Mutating a nanobody against an alkaline-shock protein

The target is an alkaline-shock protein from Erysipelotrichaceae: MAQEYIAMNTKEKGLVALSTEVFSSIAAVCVEEDQAVELADKKAFKNAIQSKVVNDRLHIIVNVKVKYNSNVPDVASNLQRKIYENIKHMCDIEPEEIDIRVIGFDFKE

The starting nanobody is: QVQLQESGGGLVQPGGSLRLSCAASGSIFIPLIMGWYRQPPGKQREWVATIRNDGGTKYADSVKGRFAISRDNAKNTVYLQMNDLKPEDTAVYYCNAISPDSLSWGQGTQVTVSS

Computed backbone of the complex, before any changes:
């Protein structure tokens, strides 16, 4: 079973750890701010985003719908980069993998 | 649930200084990490500075040497001292706080740097 948290570097003795929910929340904010995507489940972002720690490495899966007529590879890469950078800046943690899964398209103008 | 309130924004001339404050409430535990972010007009929110509960700090390159983040754990408050302000520093400034199981954001405070 995957870990529910990841340890942080600290100057103090002992352990400081972040729950995987923190990383899902960061990813959710990144999607909310991006005009070209939306979470697959807007009411419960926990159903659209999975964060897990395997072998002390953070893995994030984000299920999204992409605006119709968008360049899907570019939209996905940009979102991936934003999530990576925000987690690195907020938590000083480098995700091992951020998997953007396009499960559909938003046809609203 | 941690609630955050920013203050200290305003209008300032280039080269001036401002000190932002962000008070955290609604929890008996201090946040593990607090930070400042900003959203310039018409742009996406960008990272400014982060401070950990052990005092470790990091800064965006664009503000390093001009801005200083600090925190007072007894008051559960984070500060951003902004010196040598430039027009490109104009933005809504947001603080955030990371607890072991949650992320909280403030509502923002406007900083305007113009002559």
């Amino acid at each position: 079973m995957a870990q529910e948290y990841i340890a942080m570097n600290t100057k103090e003795k002992g352990l400081v750890a972040l729950s995987t929910e923190v990383f899902s929340s960061i990813a959710a904010v990144c999607v909310e701010e991006d005009q070209a995507v939306e979470l697959a489940d807007k009411k419960a972002f926990k159903n659209a985003i999975q964060s897990k720690v395997v072998n002390d490495r953070l893995h994030i899966i984000v299920n999204v719908k992409v605006k119709y007529n968008s360049n899907v590879p570019d939209v996905a890469s940009n979102l991936q980069r934003k999530i990576y950078e925000n987690i690195k800046h907020m938590c000083d943690i480098e995700p091992e993998e951020i998997d953007i899964r396009v499960i559909g398209f938003d046809f609203k103008e | 649930q941690v609630q955050l309130q920013e203050s200290g924004g305003g209008l300032v001339q280039p080269g001036g200084s401002l000190r932002l404050s962000c008070a955290a409430s609604g929890s008996i535990f201090i946040p593990l990490i607090m930070g400042w972010y900003r959203q310039p007009p018409g742009k996406q929110r960008e990272w400014v500075a982060t401070i950990r509960n052990d005092g470790g700090t990091k800064y965006a390159d664009s503000v390093k040497g001009r801005f200083a983040i600090s925190r007072d754990n007894a008051k559960n408050t984070v500060y951003l001292q902004m010196n040598d302000l430039k027009p490109e520093d104009t933005a809504v400034y947001y603080c955030n706080a990371i607890s072991p199981d949650s992320l909280s954001w403030g509502q923002g405070t406007q900083v305007t740097v113009s002559s």

The site combines helices bearing target Val22, Ser25, Ile26, His89 and Met90 with strand and loop residues near the target's N-terminus. Nanobody Tyr37, Ile98 and Trp105 gather around target Met90, while nanobody Arg52 and Lys58 form salt bridges with target Asp92. Numbering runs sequentially along each chain, without an antibody scheme.

All structures and binding outcomes here are predicted by a model, not measured. Each step mutates the incumbent, the best nanobody so far, and is compared with it.

The first step changes leucine 32 to arginine, aspartate 54 to leucine, serine 99 to glutamate and leucine 103 to alanine. Leu32 rests against target Val16, and Leu103 against target Ser25 and Ile26. Asp54 grazes target Lys11, and Ser99 target Leu18 and Val22. Computed binding goes down sharply, and the model cannot place the variant reliably. Adding charges beside nonpolar residues while trimming a hydrophobic contact is a plausible cause.

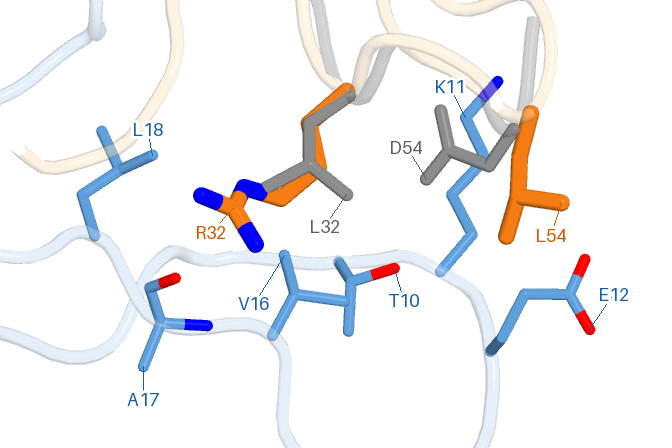
Leucine 32 to arginine and aspartate 54 to leucine, laid onto the earlier pose near target Lys11 and Val16, with old side chains gray, new ones orange and target residues blue. Only one of the repeated predictions is pictured each time, with dashes for its possible hydrogen bonds; the text counts only contacts that most of the models share.

Next come isoleucine 33 to arginine and aspartate 101 to asparagine. Ile33 contacts target Met8, and Asp101 brushes target Ser19, Glu21 and Val22. The pair comes out behind in the prediction, again without a trustworthy pose. Arginine may fit poorly beside a methionine, although the mutations cannot be judged separately.

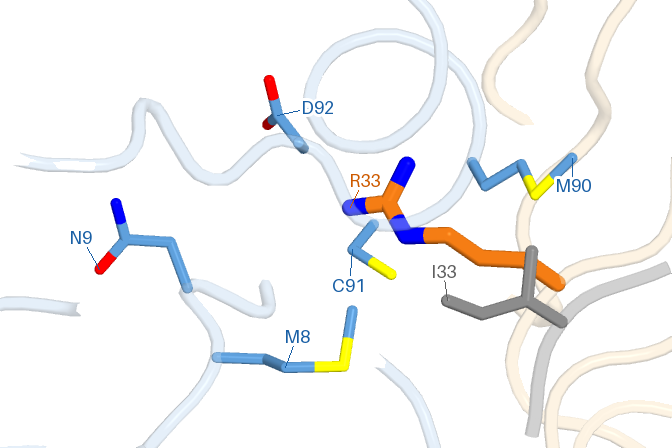
Isoleucine 33 to arginine, with target Met8, Met90 and Asp92.

Proline 100, whose backbone hydrogen-bonds to that of target Ser19, is changed to leucine. Computed binding stays about level. The backbone bond survives, nanobody Ile33 and Thr50 reach target Met90, and nanobody Tyr37 hydrogen-bonds to target Asn86. These additions bring no evident benefit, and the starting design stays.

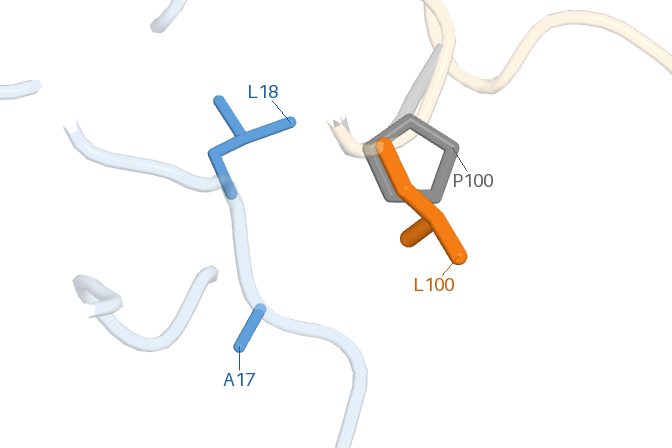
Proline 100 to leucine, beside target Ala17 and Leu18.

Another step at this backbone contact takes proline 100 to valine. The modelled interface improves, and the variant becomes the incumbent. Val100 keeps the bond to target Ser19 and meets target Tyr5. The Ile33 and Tyr37 gains seen with leucine recur, and nanobody Lys58 bonds to the backbone of target Lys88. Valine branches close to the backbone and favors extended conformations, which may suit this strand better than leucine or proline.

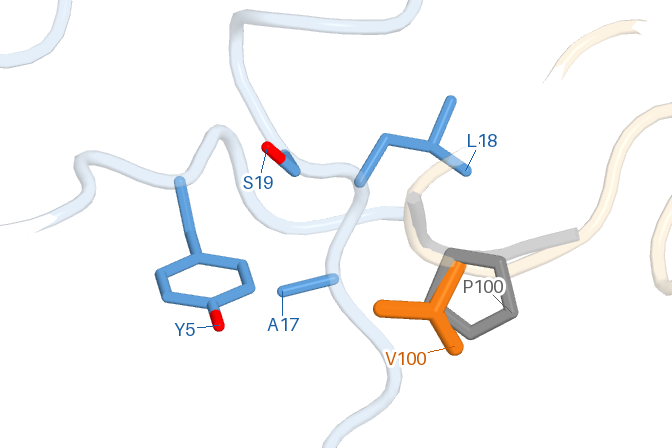
Proline 100 to valine, with target Tyr5, Leu18 and Ser19.

Serine 102 to valine is paired with leucine 103 to valine. Ser102 skims target Val22, while Leu103 lies against target Ser25 and Ile26. The variant is inferior by the score. Val102 makes no better contact, Val103 trades target Ile26 for Val22, and the hydrogen bonds to target Asn86 and Lys88 disappear. Despite gains at nanobody Ile33 and Asp54, the shorter side chain at 103 may seat the helix less well.

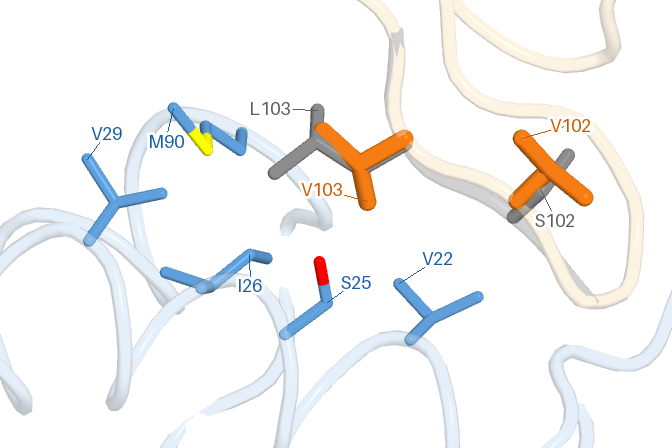
Serine 102 to valine and leucine 103 to valine, near target Val22, Ser25 and Ile26.

Asparagine 53, which has no lasting target contact, is changed to serine. The prediction hardly moves, and the incumbent stays. Serine finds no steady partner either, so the interface has little reason to change.

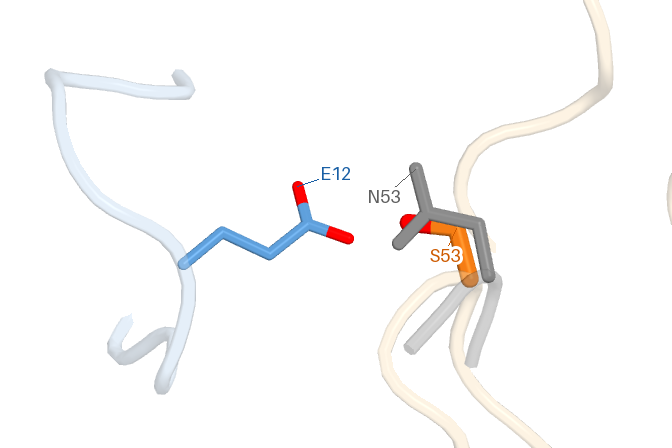
Asparagine 53 to serine, near target Glu12.

Now isoleucine 98, nestled against target Val22 and Met90, is changed to tyrosine. The modelled interface deteriorates severely, and no dependable pose emerges. This lone mutation shows that position 98 is sensitive. Probably a space that accommodates isoleucine cannot take a large, rigid ring with a polar tip.

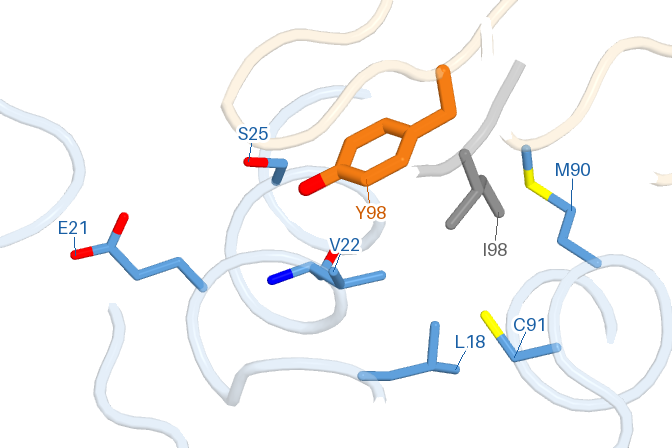
Isoleucine 98 to tyrosine, among target Leu18, Val22 and Met90.

Threonine 50 to alanine comes with serine 99 to alanine. Thr50 hydrogen-bonds to the backbone of target His89, and Ser99 lightly contacts target Leu18 and Val22. Computed binding goes down. Ala99 keeps those light contacts, but Ala50 has no hydroxyl and only grazes His89. The missing bond is the likelier cause.

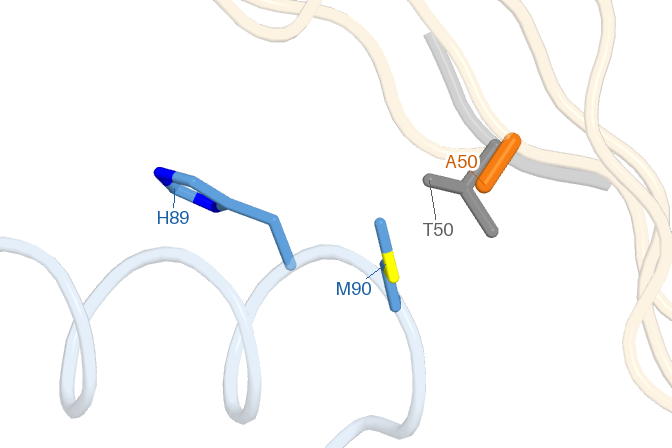
Threonine 50 to alanine, beside target His89 and Met90.

The following step combines asparagine 96 to phenylalanine with serine 99 to threonine. Asn96 just reaches target Met90, and Ser99 skirts target Leu18 and Val22. This variant comes out far ahead in the prediction and becomes the incumbent. Phe96 presses against Met90, while Thr99 remains peripheral. Nanobody Ile33, Tyr37 and Arg52 add packing with target Cys91, Asn86 and Met8, respectively. Aromatic rings pair well with methionine sulfur, making Phe96 an attractive explanation, although threonine may contribute by shaping the loop.

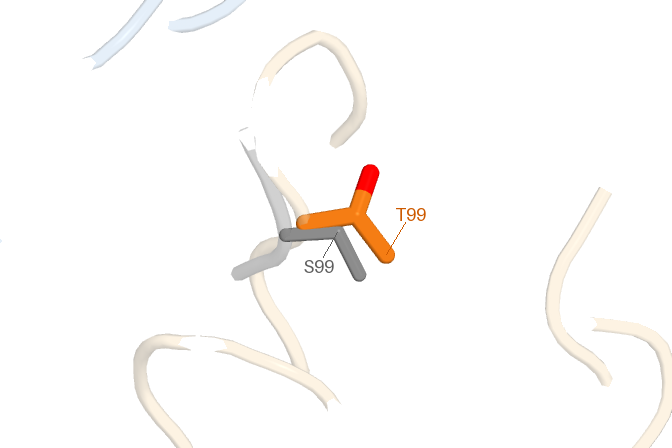
Serine 99 to threonine, with no target residue close enough to draw.

Phenylalanine 96 to tyrosine is tried with isoleucine 98 to threonine. Both old residues contact target Met90, and Ile98 also meets target Val22. By the score, the result is greatly inferior. Tyr96 stays against Met90 and bonds to the backbone of target His89. Thr98 bonds to the Met90 backbone but gives up isoleucine's packing, and contacts with target Tyr5, Met8 and Lys88 drop away elsewhere. New hydrogen bonds apparently cannot repay the lost hydrophobic fit.

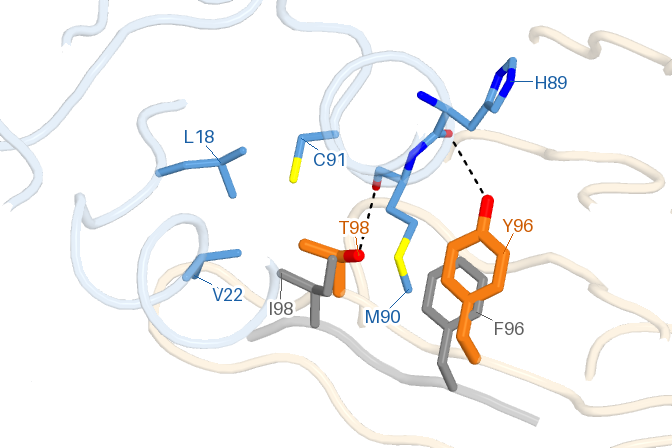
Phenylalanine 96 to tyrosine and isoleucine 98 to threonine, with target Val22, His89 and Met90.

Proline 31 to leucine, asparagine 53 to leucine, phenylalanine 96 to asparagine and valine 100 to serine arrive together. Pro31 and Asn53 lack steady contacts, Phe96 covers target Met90, and Val100 engages target Tyr5 and Ser19. The modelled interface deteriorates. Neither leucine finds a partner, Asn96 scarcely reaches Met90, and Ser100 keeps the backbone bond but loses Tyr5. Reduced packing at 96 and 100 probably accounts for the decline.

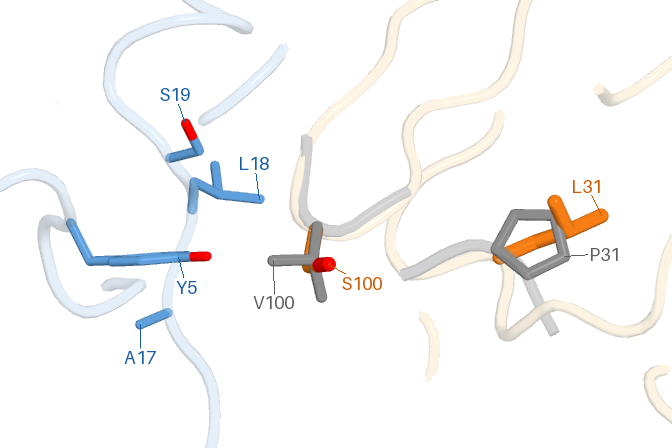
Proline 31 to leucine and valine 100 to serine, with target Tyr5, Leu18 and Ser19.

The next set is threonine 50 to aspartate, isoleucine 98 to leucine, serine 102 to glycine and leucine 103 to aspartate. Thr50 bonds to target His89, while Ile98 and Leu103 together cover target Val22, Ser25, Ile26 and Met90, with Ser102 at the margin. Computed binding goes down steeply, and the nanobody adopts a different pose. Asp50 pairs with target Arg57, Asp103 with target Lys52, and Leu98 meets target Ala2 and Lys52. The acidic side chains probably suit the original, largely nonpolar surface poorly.

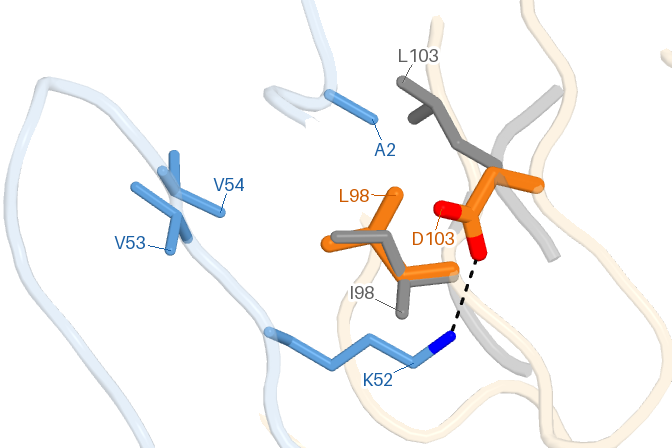
Isoleucine 98 to leucine and leucine 103 to aspartate, with the old binder laid onto the new pose near target Ala2 and Lys52.

Asparagine 53 to serine returns alongside threonine 57 to methionine. Neither old residue holds a target contact. The variant ties with the incumbent in the prediction and is not kept. Both replacements also stay unengaged, suggesting some freedom at these positions.

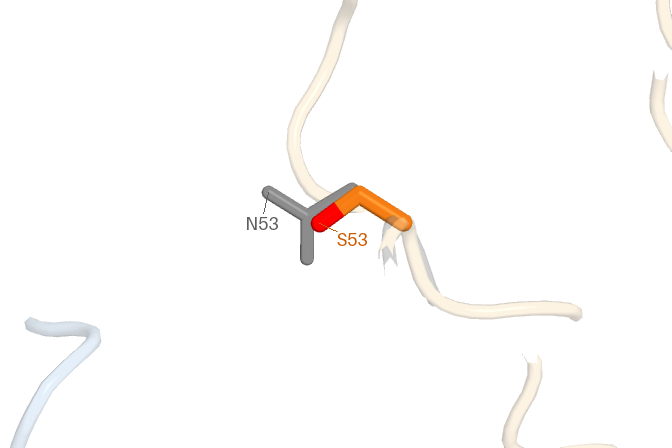
Asparagine 53 to serine, with no target residue within drawing range.

Phenylalanine 96 to proline is combined with threonine 99 to serine. Phe96 lies against target Met90, and Thr99 brushes target Leu18 and Val22. The pair comes out behind in the prediction. Pro96 still contacts Met90 and Ser99 stays marginal, but nanobody Leu103 and Trp105 lose hold of that methionine. The phenyl ring may help organize the whole cluster around it.

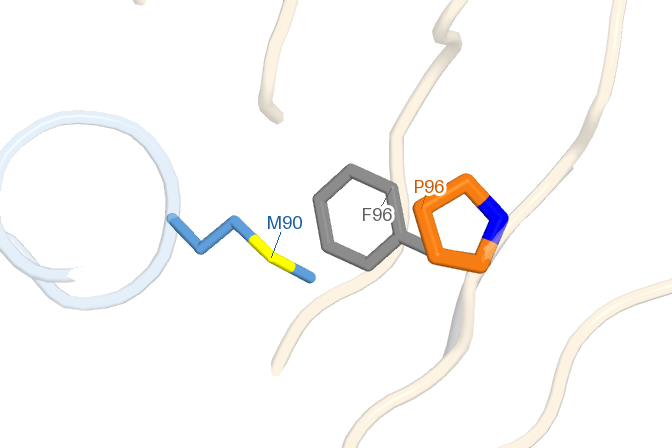
Phenylalanine 96 to proline, beside target Met90.

Asparagine 53 to serine is now tested alone on this incumbent, where Asn53 still has no stable partner. Computed binding is essentially unchanged, and the mutation is dropped. Ser53 stays unengaged, while nanobody Arg52 loses its packing with target Met8, a contact that therefore seems dispensable.

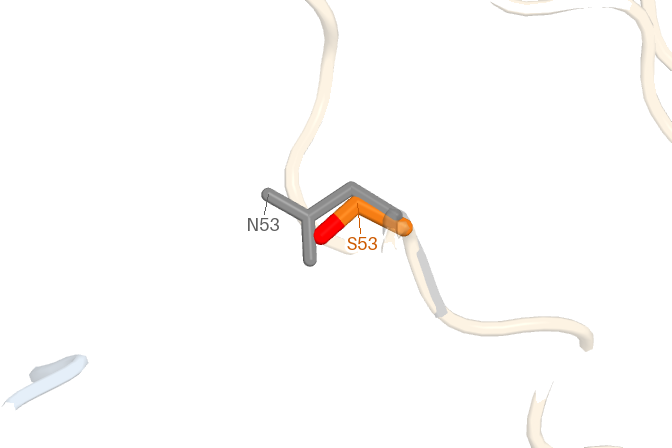
Asparagine 53 to serine, with no target residue near enough to show.

Another step brings leucine 32 to arginine, isoleucine 33 to valine, phenylalanine 96 to valine and isoleucine 98 to glutamine. Leu32 touches target Val16. The others all contact target Met90, with Ile33 also reaching target Met8 and Cys91, and Ile98 target Val22. The modelled interface deteriorates greatly. Arg32 and Gln98 bond to the Met90 backbone, both valines still touch Met90, and Gln98 retains Val22. However, Val33 loses Met8 and Cys91, and nanobody Thr50 and Arg52 lose their bonds to the target backbone. Smaller or more polar side chains likely loosen the hydrophobic center.

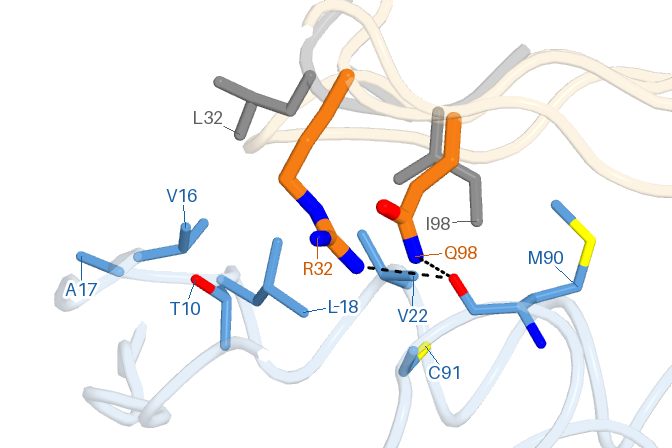
Leucine 32 to arginine and isoleucine 98 to glutamine, with target Val16, Val22 and Met90.

Leucine 32 to phenylalanine accompanies threonine 50 to alanine. Leu32 sits against target Val16, and Thr50 bonds to the backbone of target His89. The variant falls far behind in the prediction. Phe32 keeps Val16, but Ala50 forfeits the bond, and packing with target Tyr5 and Met8 is lost elsewhere. This second decline involving Ala50 points toward the hydroxyl, though the bulkier Phe32 may add strain.

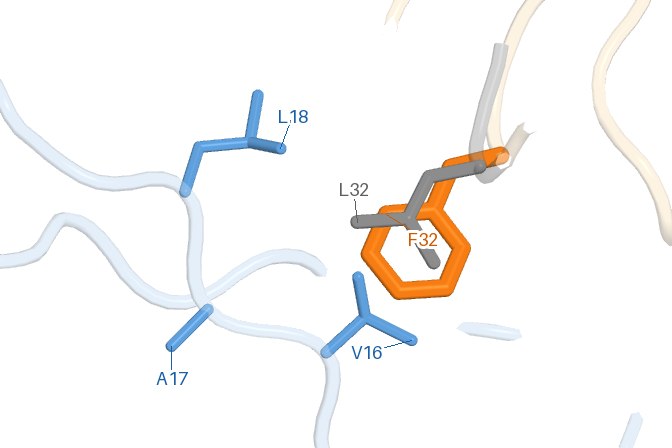
Leucine 32 to phenylalanine, with target Val16, Ala17 and Leu18.

Isoleucine 28, which makes no steady target contact, is changed to aspartate. The score cannot separate the two designs, so the incumbent stays. Asp28 is likewise unengaged, and nanobody Arg52 again lets go of target Met8. Charge seems tolerable this far from the interface.

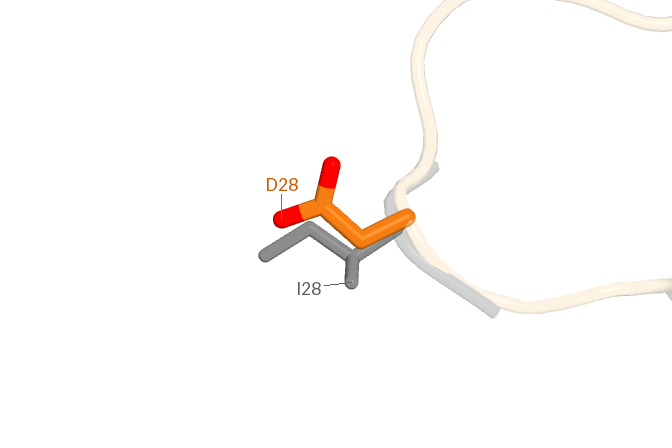
Isoleucine 28 to aspartate, with no target residue close enough to draw.

In CDR2, arginine 52 to lysine joins asparagine 53 to serine, glycine 55 to arginine and glycine 56 to serine. Arg52 contacts target Met8, the Asn9 backbone and Asp92. Asn53 is unengaged, and both glycines graze target Lys11. Computed binding goes up, giving a new incumbent. Lys52 preserves arginine's interactions and adds packing with Asp92, Ser53 hydrogen-bonds to target Glu12, and nanobody Leu32 reaches target Met8. Arg55 and Ser56 make no steady contact. Because Ser53 alone was neutral, the gain probably depends on its neighbors, perhaps through a reshaped loop.

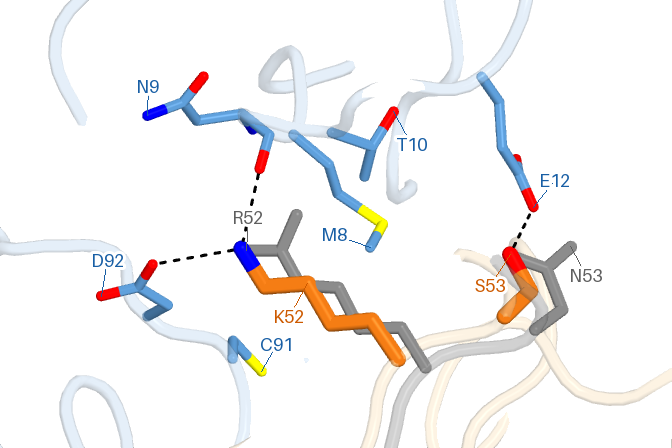
Arginine 52 to lysine and asparagine 53 to serine, with target Met8, Asn9, Glu12 and Asp92.

This variant is the best overall, far ahead of the start in the prediction and with a confidently modelled interface. It carries Lys52, Ser53, Arg55, Ser56, Phe96, Thr99 and Val100.

Its sequence is: QVQLQESGGGLVQPGGSLRLSCAASGSIFIPLIMGWYRQPPGKQREWVATIKSDRSTKYADSVKGRFAISRDNAKNTVYLQMNDLKPEDTAVYYCFAITVDSLSWGQGTQVTVSS

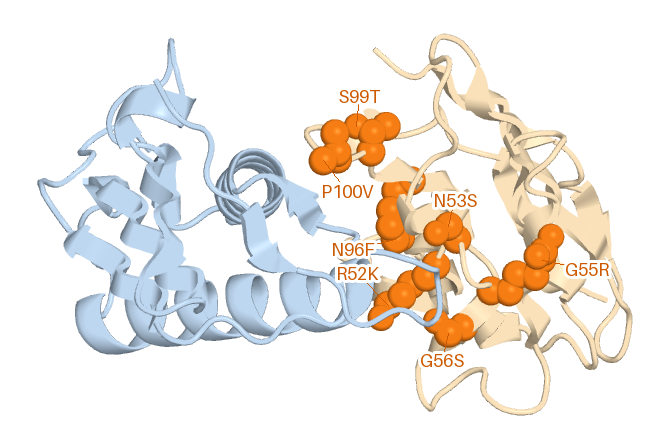
The whole final complex, with the target pale blue, the nanobody pale orange and side chains that differ from the start as orange spheres.

The predictions favor a snug hydrophobic collar around target Met90, built from nanobody Ile33, Tyr37, Phe96, Ile98, Leu103 and Trp105. Ile98 and Leu103 extend it onto the helix bearing target Val22 and Ile26. Beside it, they favor aliphatic Leu32 against target Val16, and a compact, branched Val100 that reaches target Tyr5 while bonding to the Ser19 backbone.

Polar groups are favored around this center: a hydroxyl at nanobody position 50 for the backbone of target His89, positive charges at 52 and 58 for target Asp92, and Ser53 and Asp54 along the target loop around Glu12. Nanobody Arg45 pairs with target Glu33, though no step tests it. The predictions disfavor tyrosine at 98 and, on the evidence of combined mutations, losing the hydroxyl at 50, shrinking 96 or 103, and putting charged or polar side chains at 32, 33, 98 or 103, even when these form new hydrogen bonds.